# Designing a minibinder for Pseudomonas ribosomal protein L7/L12

The target is the 50S ribosomal protein L7/L12 from Pseudomonas.

Target sequence: MEHPSMSTDEQEAAAYEETEFVVVLLDAGVKKTDVIKAIRESTGLGLKEAKAIVDAAPAQILTVNSMGAAVAKQNAETIKKILEEAGAKVEIR

Starting binder: SADRPVEVELEDLDGRVRVVRIRARELGRSFLRFLREPNPDGIPGLLQVEFELDEDGRRRPYLANIVKDPDGRLRIVARELPPQ

Computed backbone of the complex, before any changes:
């Protein structure tokens, strides 16, 4: 038997199938301050980082990953709903 | 690499906060990819992942919010999830 190689960070990390959703800010709309606040509350970002995302739209806000597809989707949908209530256009991919 | 130590601020169910160092692989494949991929200029990278740690003979689940600033510095804050 050969020794185990230094192979495989990715194999060890990928021993379990993960589910991933991407939340994309398509358009911050006219209430940019409200959208900035909603991003900060949903993600824990500082003001400068959240403003940078809003100013860069269309931009990816975050990737949500979970061991269960239903949980990851629910987390992503919650963030989308909060941002839409603030006036943004948001897509989950 | 997956063996790279990262600092994680953990909050348990009782609200106690501690800083631990764990191997990057503990945060999963999405985190390892996140480390490799560059941020867009001027925009932080943001990742939210669930992961588990073996503590006191039990696997305890956490939800991490991870920020990578444009300099590549990481801030990882996690809270313990209640039993489902």
């Amino acid at each position: 038997m050969e020794h185990p190689s230094m192979s495989t960070d990715e194999q060890e990390a990928a021993a379990y199938e993960e589910t991933e959703f991407v939340v994309v800010l398509l358009d911050a709309g006219v209430k940019k301050t409200d959208v900035i606040k909603a991003i900060r509350e949903s993600t824990g970002l500082g003001l400068k980082e959240a403003k940078a995302i809003v100013d860069a739209a269309p931009a990816q806000i975050l990737t949500v990953n979970s061991m269960g597809a239903a949980v990851a989707k629910q987390n992503a949908e919650t963030i989308k709903k909060i941002l839409e209530e603030a006036g943004a256009k948001v897509e989950i991919r | 690499s997956a063996d790279r130590p990262v600092e994680v601020e953990l909050e348990d169910l009782d609200g106690r906060v501690r800083v631990v160092r764990i191997r990057a692989r503990e945060l999963g494949r999405s985190f390892l990819r996140f480390l490799r991929e560059p941020n867009p200029d001027g925009i932080p990278g943001l990742l939210q992942v669930e992961f588990e740690l073996d503590e006191d003979g039990r696997r305890r689940p956490y939800l991490a919010n991870i920020v990578k600033d444009p300099d590549g510095r990481l801030r990882i804050v996690a809270r313990e999830l209640p039993p489902q």

All structures and binding changes here are computed predictions, not laboratory measurements.

## The binder's third strand

Q: V49S in the binder: good idea or bad idea for predicted binding?

A: A very good idea; predicted affinity rises sharply. Valine rests against target N65, whereas serine hydrogen-bonds to it, and binder P44 loses contact with target I53. The new bond may help, as may removing a branched, greasy side chain from beside a polar amide. This variant becomes the parent, the design that further substitutions build on.

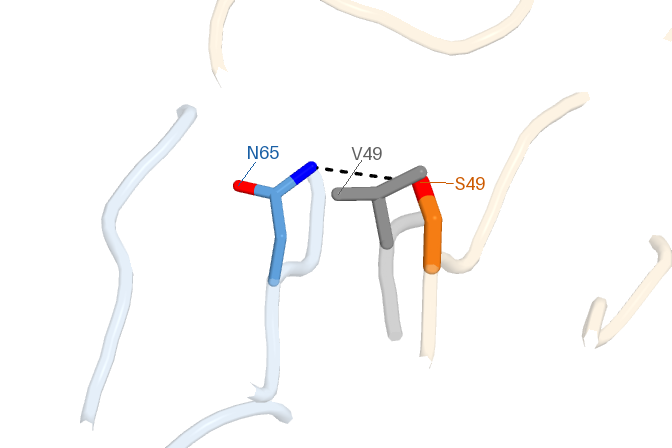
V49S beside target N65, with the old side chain in gray, the new one in orange and target residues in blue. Here and below, any dashes link polar atoms that lie close in one sampled model; some don't hold up in repeat predictions, and the text doesn't count them.

Q: Would L47Y make a stronger or a weaker candidate?

A: Weaker, the prediction says, so the parent stays. Leucine lies against target T63, and tyrosine extends to N65 as well. Binder S30 and S49 both lose their hydrogen bonds to that asparagine, suggesting that the ring crowds out its polar partners.

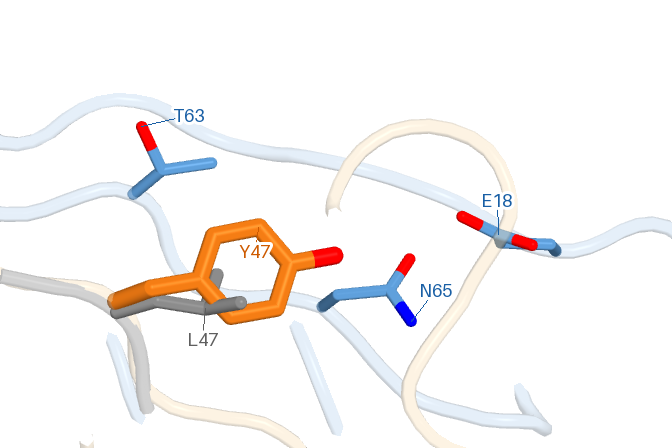
L47Y with target E18, T63 and N65.

Q: With L46Y, does the modelled binder become less sticky?

A: Yes, less sticky, and we keep leucine. It nestles among target T43, L45 and L62. Tyrosine preserves the backbone pairing with target T63 but loses T43, and binder S49 loses its hydrogen bond. The ring is probably too bulky for this patch.

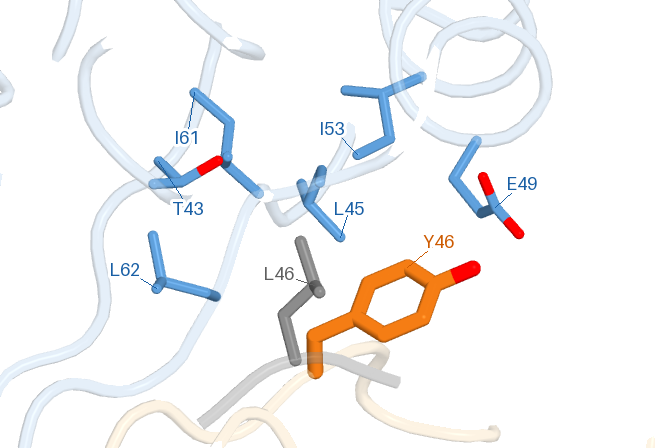
L46Y with target T43, L45, L62 and their neighbours.

Q: Is E52D a good or a bad idea?

A: A very bad one; predicted binding plunges, and the parent stands. Binder E52 has no consistent contact with the target, yet shortening it by one carbon leaves no reliable bound arrangement. The contacts don't explain why.

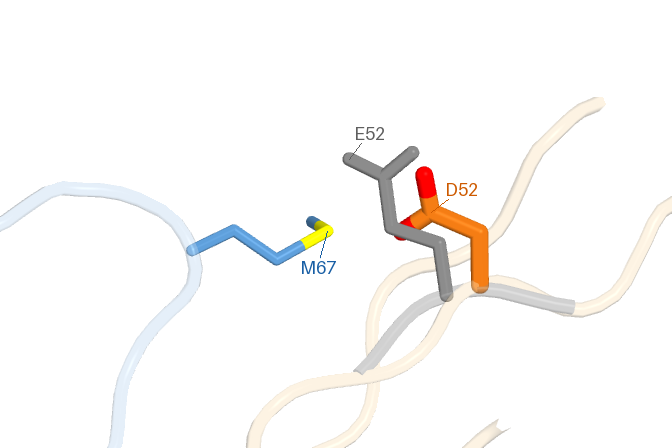
E52D near target M67, with the variant laid onto the earlier design's pose.

## The first helix and the surrounding sheet

Q: Is the R29W variant a stronger or a weaker candidate?

A: Much weaker in the model, so it is dropped. In the binder's first helix, R29 touches target A14 and forms a backbone hydrogen bond with E18. Tryptophan settles against target A13 and Y16 instead. The binder shifts, losing hydrogen bonds from S30 to target E20 and from S49 to target N65. A flexible, positive side chain plausibly suits this acidic stretch better than a rigid ring.

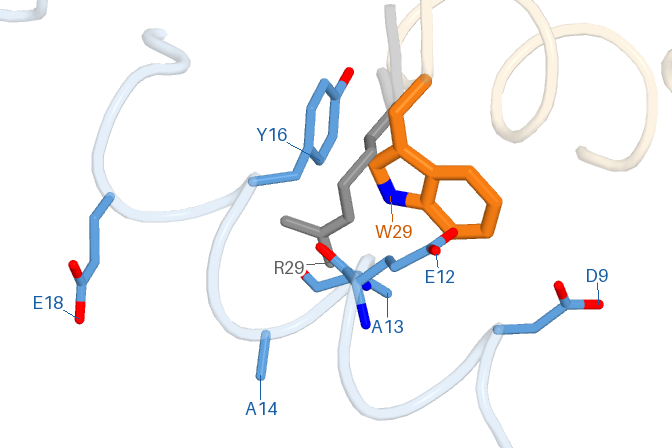
R29W with target residues including A13, A14, Y16 and E18.

Q: Does Q48N/L63F/R75A reduce predicted stickiness?

A: Yes, drastically, and none of the three is kept. In the parent, Q48 pairs through its backbone with target T63 and N65, L63 grazes target N75, and R75 forms a salt bridge with target E49. The variant cannot be placed on the target with confidence. Losing the salt bridge could matter, but no single substitution can be blamed.

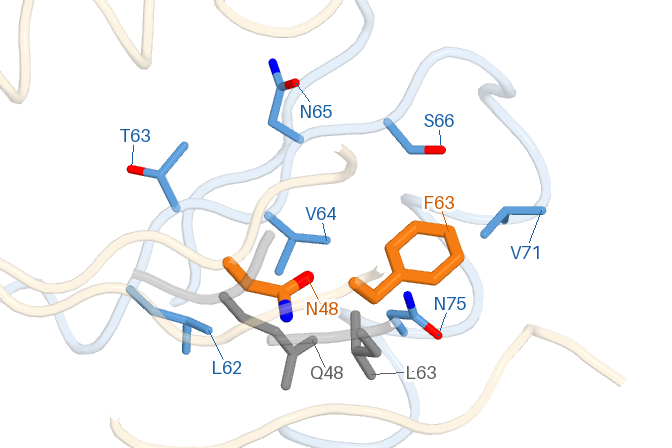
Q48N and L63F with target residues including T63, N65 and N75.

Q: How about E26D/L46V/D69Y, good idea or bad?

A: Good idea; computed affinity rises, and this becomes the parent. Valine retains leucine's contacts with target T43, L45 and L62, along with the backbone pairing to T63. Y69 brushes target E49, where aspartate had no regular partner, while position 26 has no steady contact before or after.

As the binder repositions, its P44 meets target L45, its E50 hydrogen-bonds to target N75, and its own N65 bonds to the backbone of target S42. E50 stops leaning on target S66. The credit belongs to the three substitutions as a set.

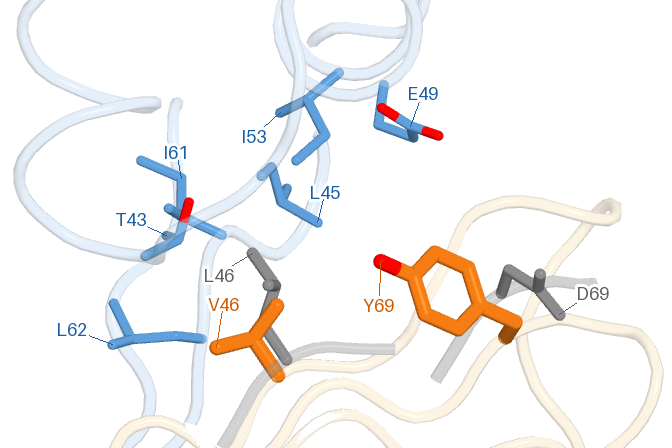
L46V and D69Y with target residues including T43, L45, E49 and L62.

## The binder's N-terminus

Q: Would A2K make a stronger or a weaker candidate?

A: Neither; the two look equivalent in the prediction, so the parent stays. Binder A2 touches target E12, while lysine finds no lasting partner despite its opposite charge. This contact appears dispensable.

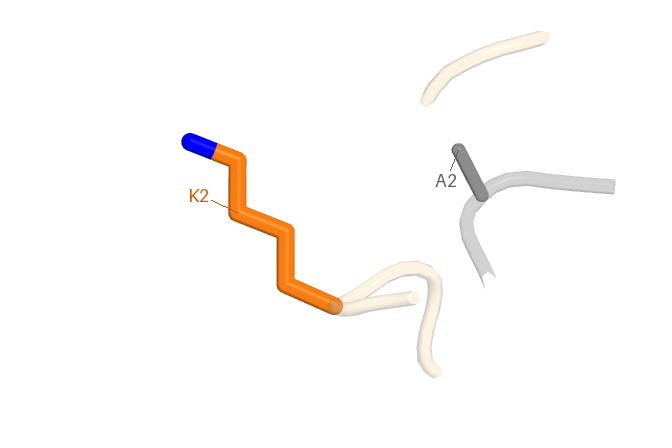
A2K, with the old binder laid onto the new pose and no target residue close enough to draw.

## Back along the paired strand

Q: With S49M, is the binder predicted to be less sticky?

A: No, about equally sticky, and serine stays. Methionine only skims target N65, giving up serine's hydrogen bond, and binder E50 loses its bond to target N75. So the serine bond seems optional here. The earlier gain may owe more to removing valine's branch near the backbone, a feature both serine and methionine lack.

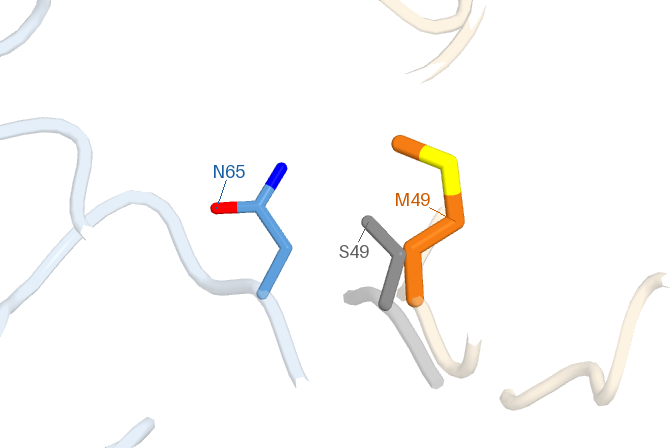
S49M beside target N65.

Q: V46N: good idea or bad idea?

A: Bad idea; modelled binding drops, so valine remains. Asparagine keeps target T43 and L62 and the backbone pairing with T63, but loses L45. Binder E50 gains a hydrogen bond to target S66, which does not make up the difference. Together with the tyrosine result, this suggests that the patch prefers an aliphatic side chain of modest size.

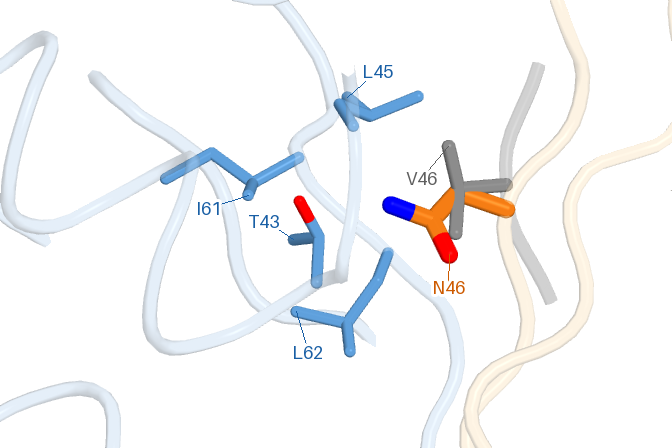
V46N with target T43, L45, I61 and L62.

## Loops and strands around the contact surface

Q: Is P61A a stronger or a weaker candidate?

A: Stronger, by prediction, and it becomes the parent. Neither proline nor alanine at this spot in the binder's fourth strand contacts the target steadily. Elsewhere, backbone hydrogen bonds appear from binder D26 to target Y16 and from binder G28 to Y16 and E18, while S30 gives up a hydrogen bond to E18. Proline restricts the backbone and lacks an amide hydrogen, so replacing it may let the sheet relax and present that loop better.

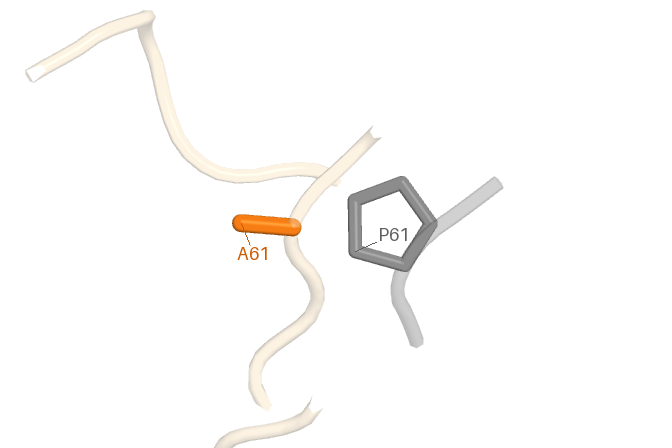
P61A, with no target residue close enough to draw.

Q: Does G45N make the modelled binder less sticky?

A: Yes, and glycine is retained. Neither residue holds a contact with the target, but binder G28 loses both backbone bonds and S30 stops resting on target E18. New contacts from binder R25 to target Y16 and from R29 to target A13 fall short of compensating. Glycine may allow a backbone shape needed at the entry to the paired strand.

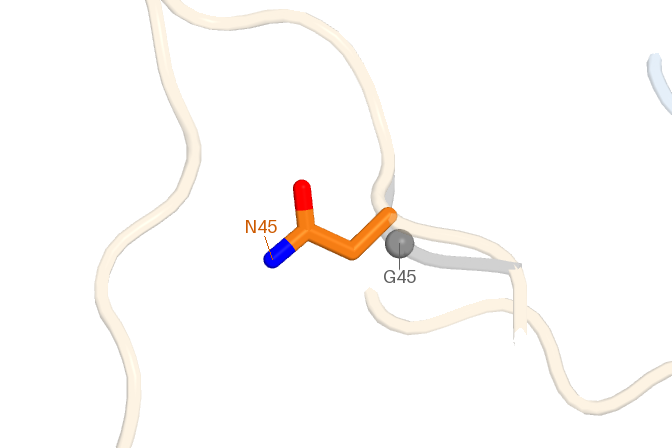
G45N, with no target residue close enough to draw.

Q: Is L10P a good or a bad idea for binding?

A: A bad one, with lower predicted affinity, so the parent is unchanged. Position 10, in the binder's first strand, has no stable target contact either way, but proline may distort the sheet. The binder moves, and G28 and F31 lose their backbone bonds to the target's Y16–E18 stretch. It picks up contacts with target D9, A13 and N65 instead.

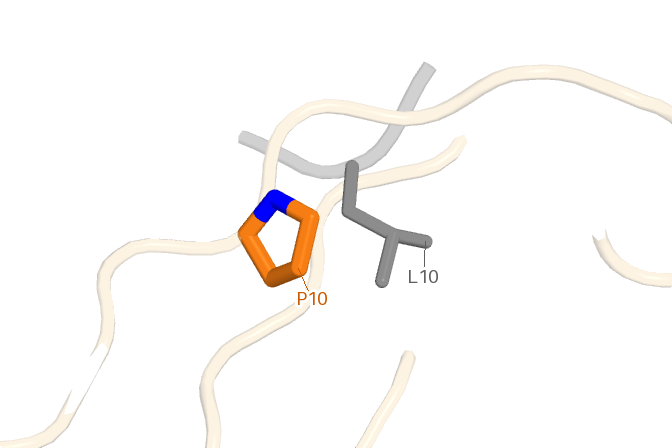
L10P, with the old binder laid onto the new pose and no target residue close enough to draw.

Q: Would E11R be a stronger or a weaker candidate?

A: Weaker, as computed, and it is set aside. Neither side chain at this first-strand position engages the target. The binder shifts so that E50 lies against target S66 and M67, and E52 against M67, while D26 and G28 lose their backbone bonds to the target. How the charge reversal causes this is unclear.

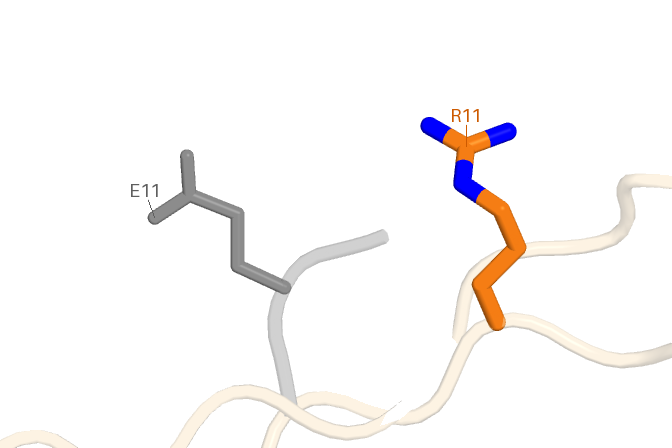
E11R, with the old binder laid onto the new pose and no target residue close enough to draw.

Q: With P44K, does predicted stickiness fall?

A: Yes, steeply, so proline stays. From the loop before the paired strand, P44 presses against target L45 and E49. Lysine holds neither, even though E49 offers an opposite charge. The binder slips, losing D26's bond to target Y16 and contacts from G28 and S30 to target E18. Proline probably supplies both a compact nonpolar surface and a stiff loop.

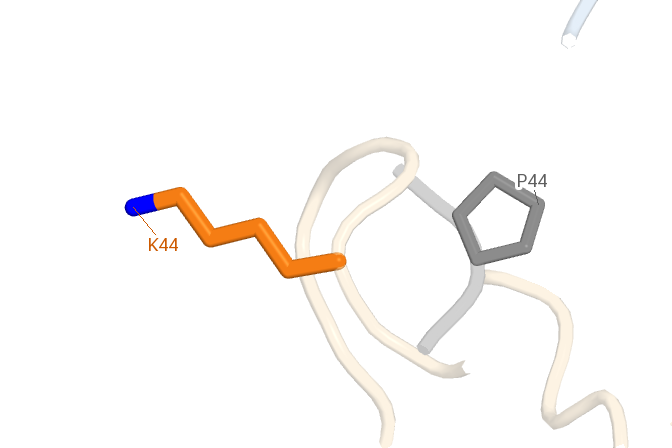
P44K, with the old binder laid onto the new pose and no target residue close enough to draw.

Q: R73S: good idea or bad idea?

A: Bad idea; expected binding drops, and the parent stays. Neither residue at this fifth-strand position has a persistent target contact. The binder moves, bringing E50 against target S66 and Y69 against target E49, while G28 and R29 lose backbone bonds to the Y16–E18 stretch. The contacts don't reveal what triggers the move.

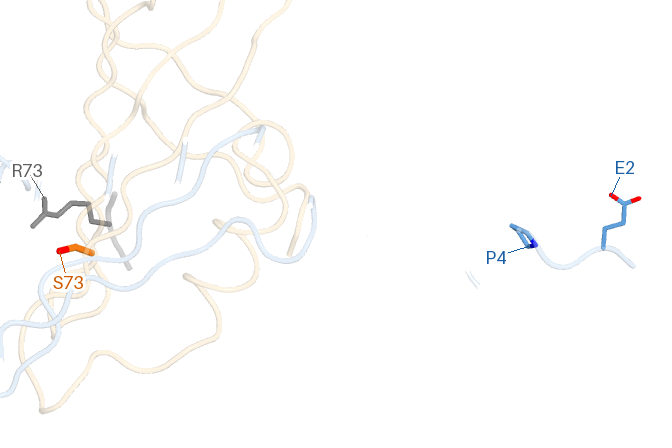
R73S with target E2 and P4.

## What this target wants from a binder

The best design carries E26D/L46V/S49 in place of the original E26, L46 and V49, together with P61A/D69Y. It is predicted to bind far better than the starting design, with a confidently modelled interface.

Final binder: SADRPVEVELEDLDGRVRVVRIRARDLGRSFLRFLREPNPDGIPGVLQSEFELDEDGRRRAYLANIVKYPDGRLRIVARELPPQ

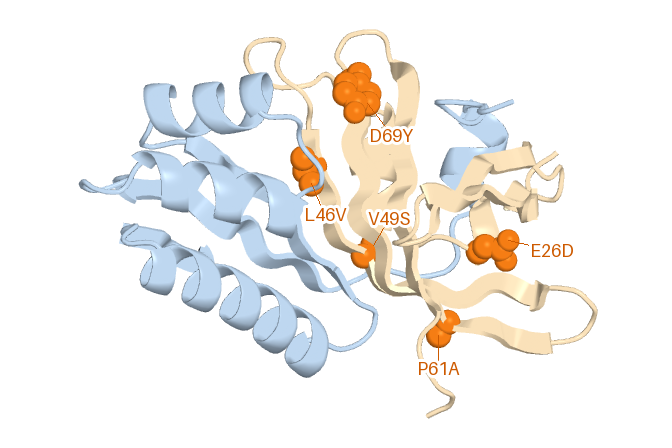
The final complex, with the target in pale blue, the binder in pale orange and side chains that differ from the start as orange spheres.

The predictions favor a binder strand whose positions 46, 48 and 50 pair through the backbone with target T63 and N65. Position 46 does best with valine or leucine against target T43, L45 and L62. Leucine at 47 leaves room around target N65, and serine or methionine suits 49. Just before the strand, the models prefer proline at 44, against target L45 and E49, and glycine at 45.

They also favor a second anchor, where binder D26 and G28 through F31 form backbone hydrogen bonds with the target's Y16–E18 stretch. Arginine suits 29, S30 bonds to target E20 and N65, and R33 forms a salt bridge with target E17. Away from the contact surface, alanine is preferred to proline at 61.

The predictions argue against large aromatic rings at binder positions 29, 46 and 47, asparagine at 46, lysine at 44 and proline at 10. They also favor leaving E11, E52 and R73 in place, although none has a steady target contact. Above all, they favor keeping both anchors seated, since new contacts elsewhere repeatedly fail to offset lost bonds to target Y16 and E18.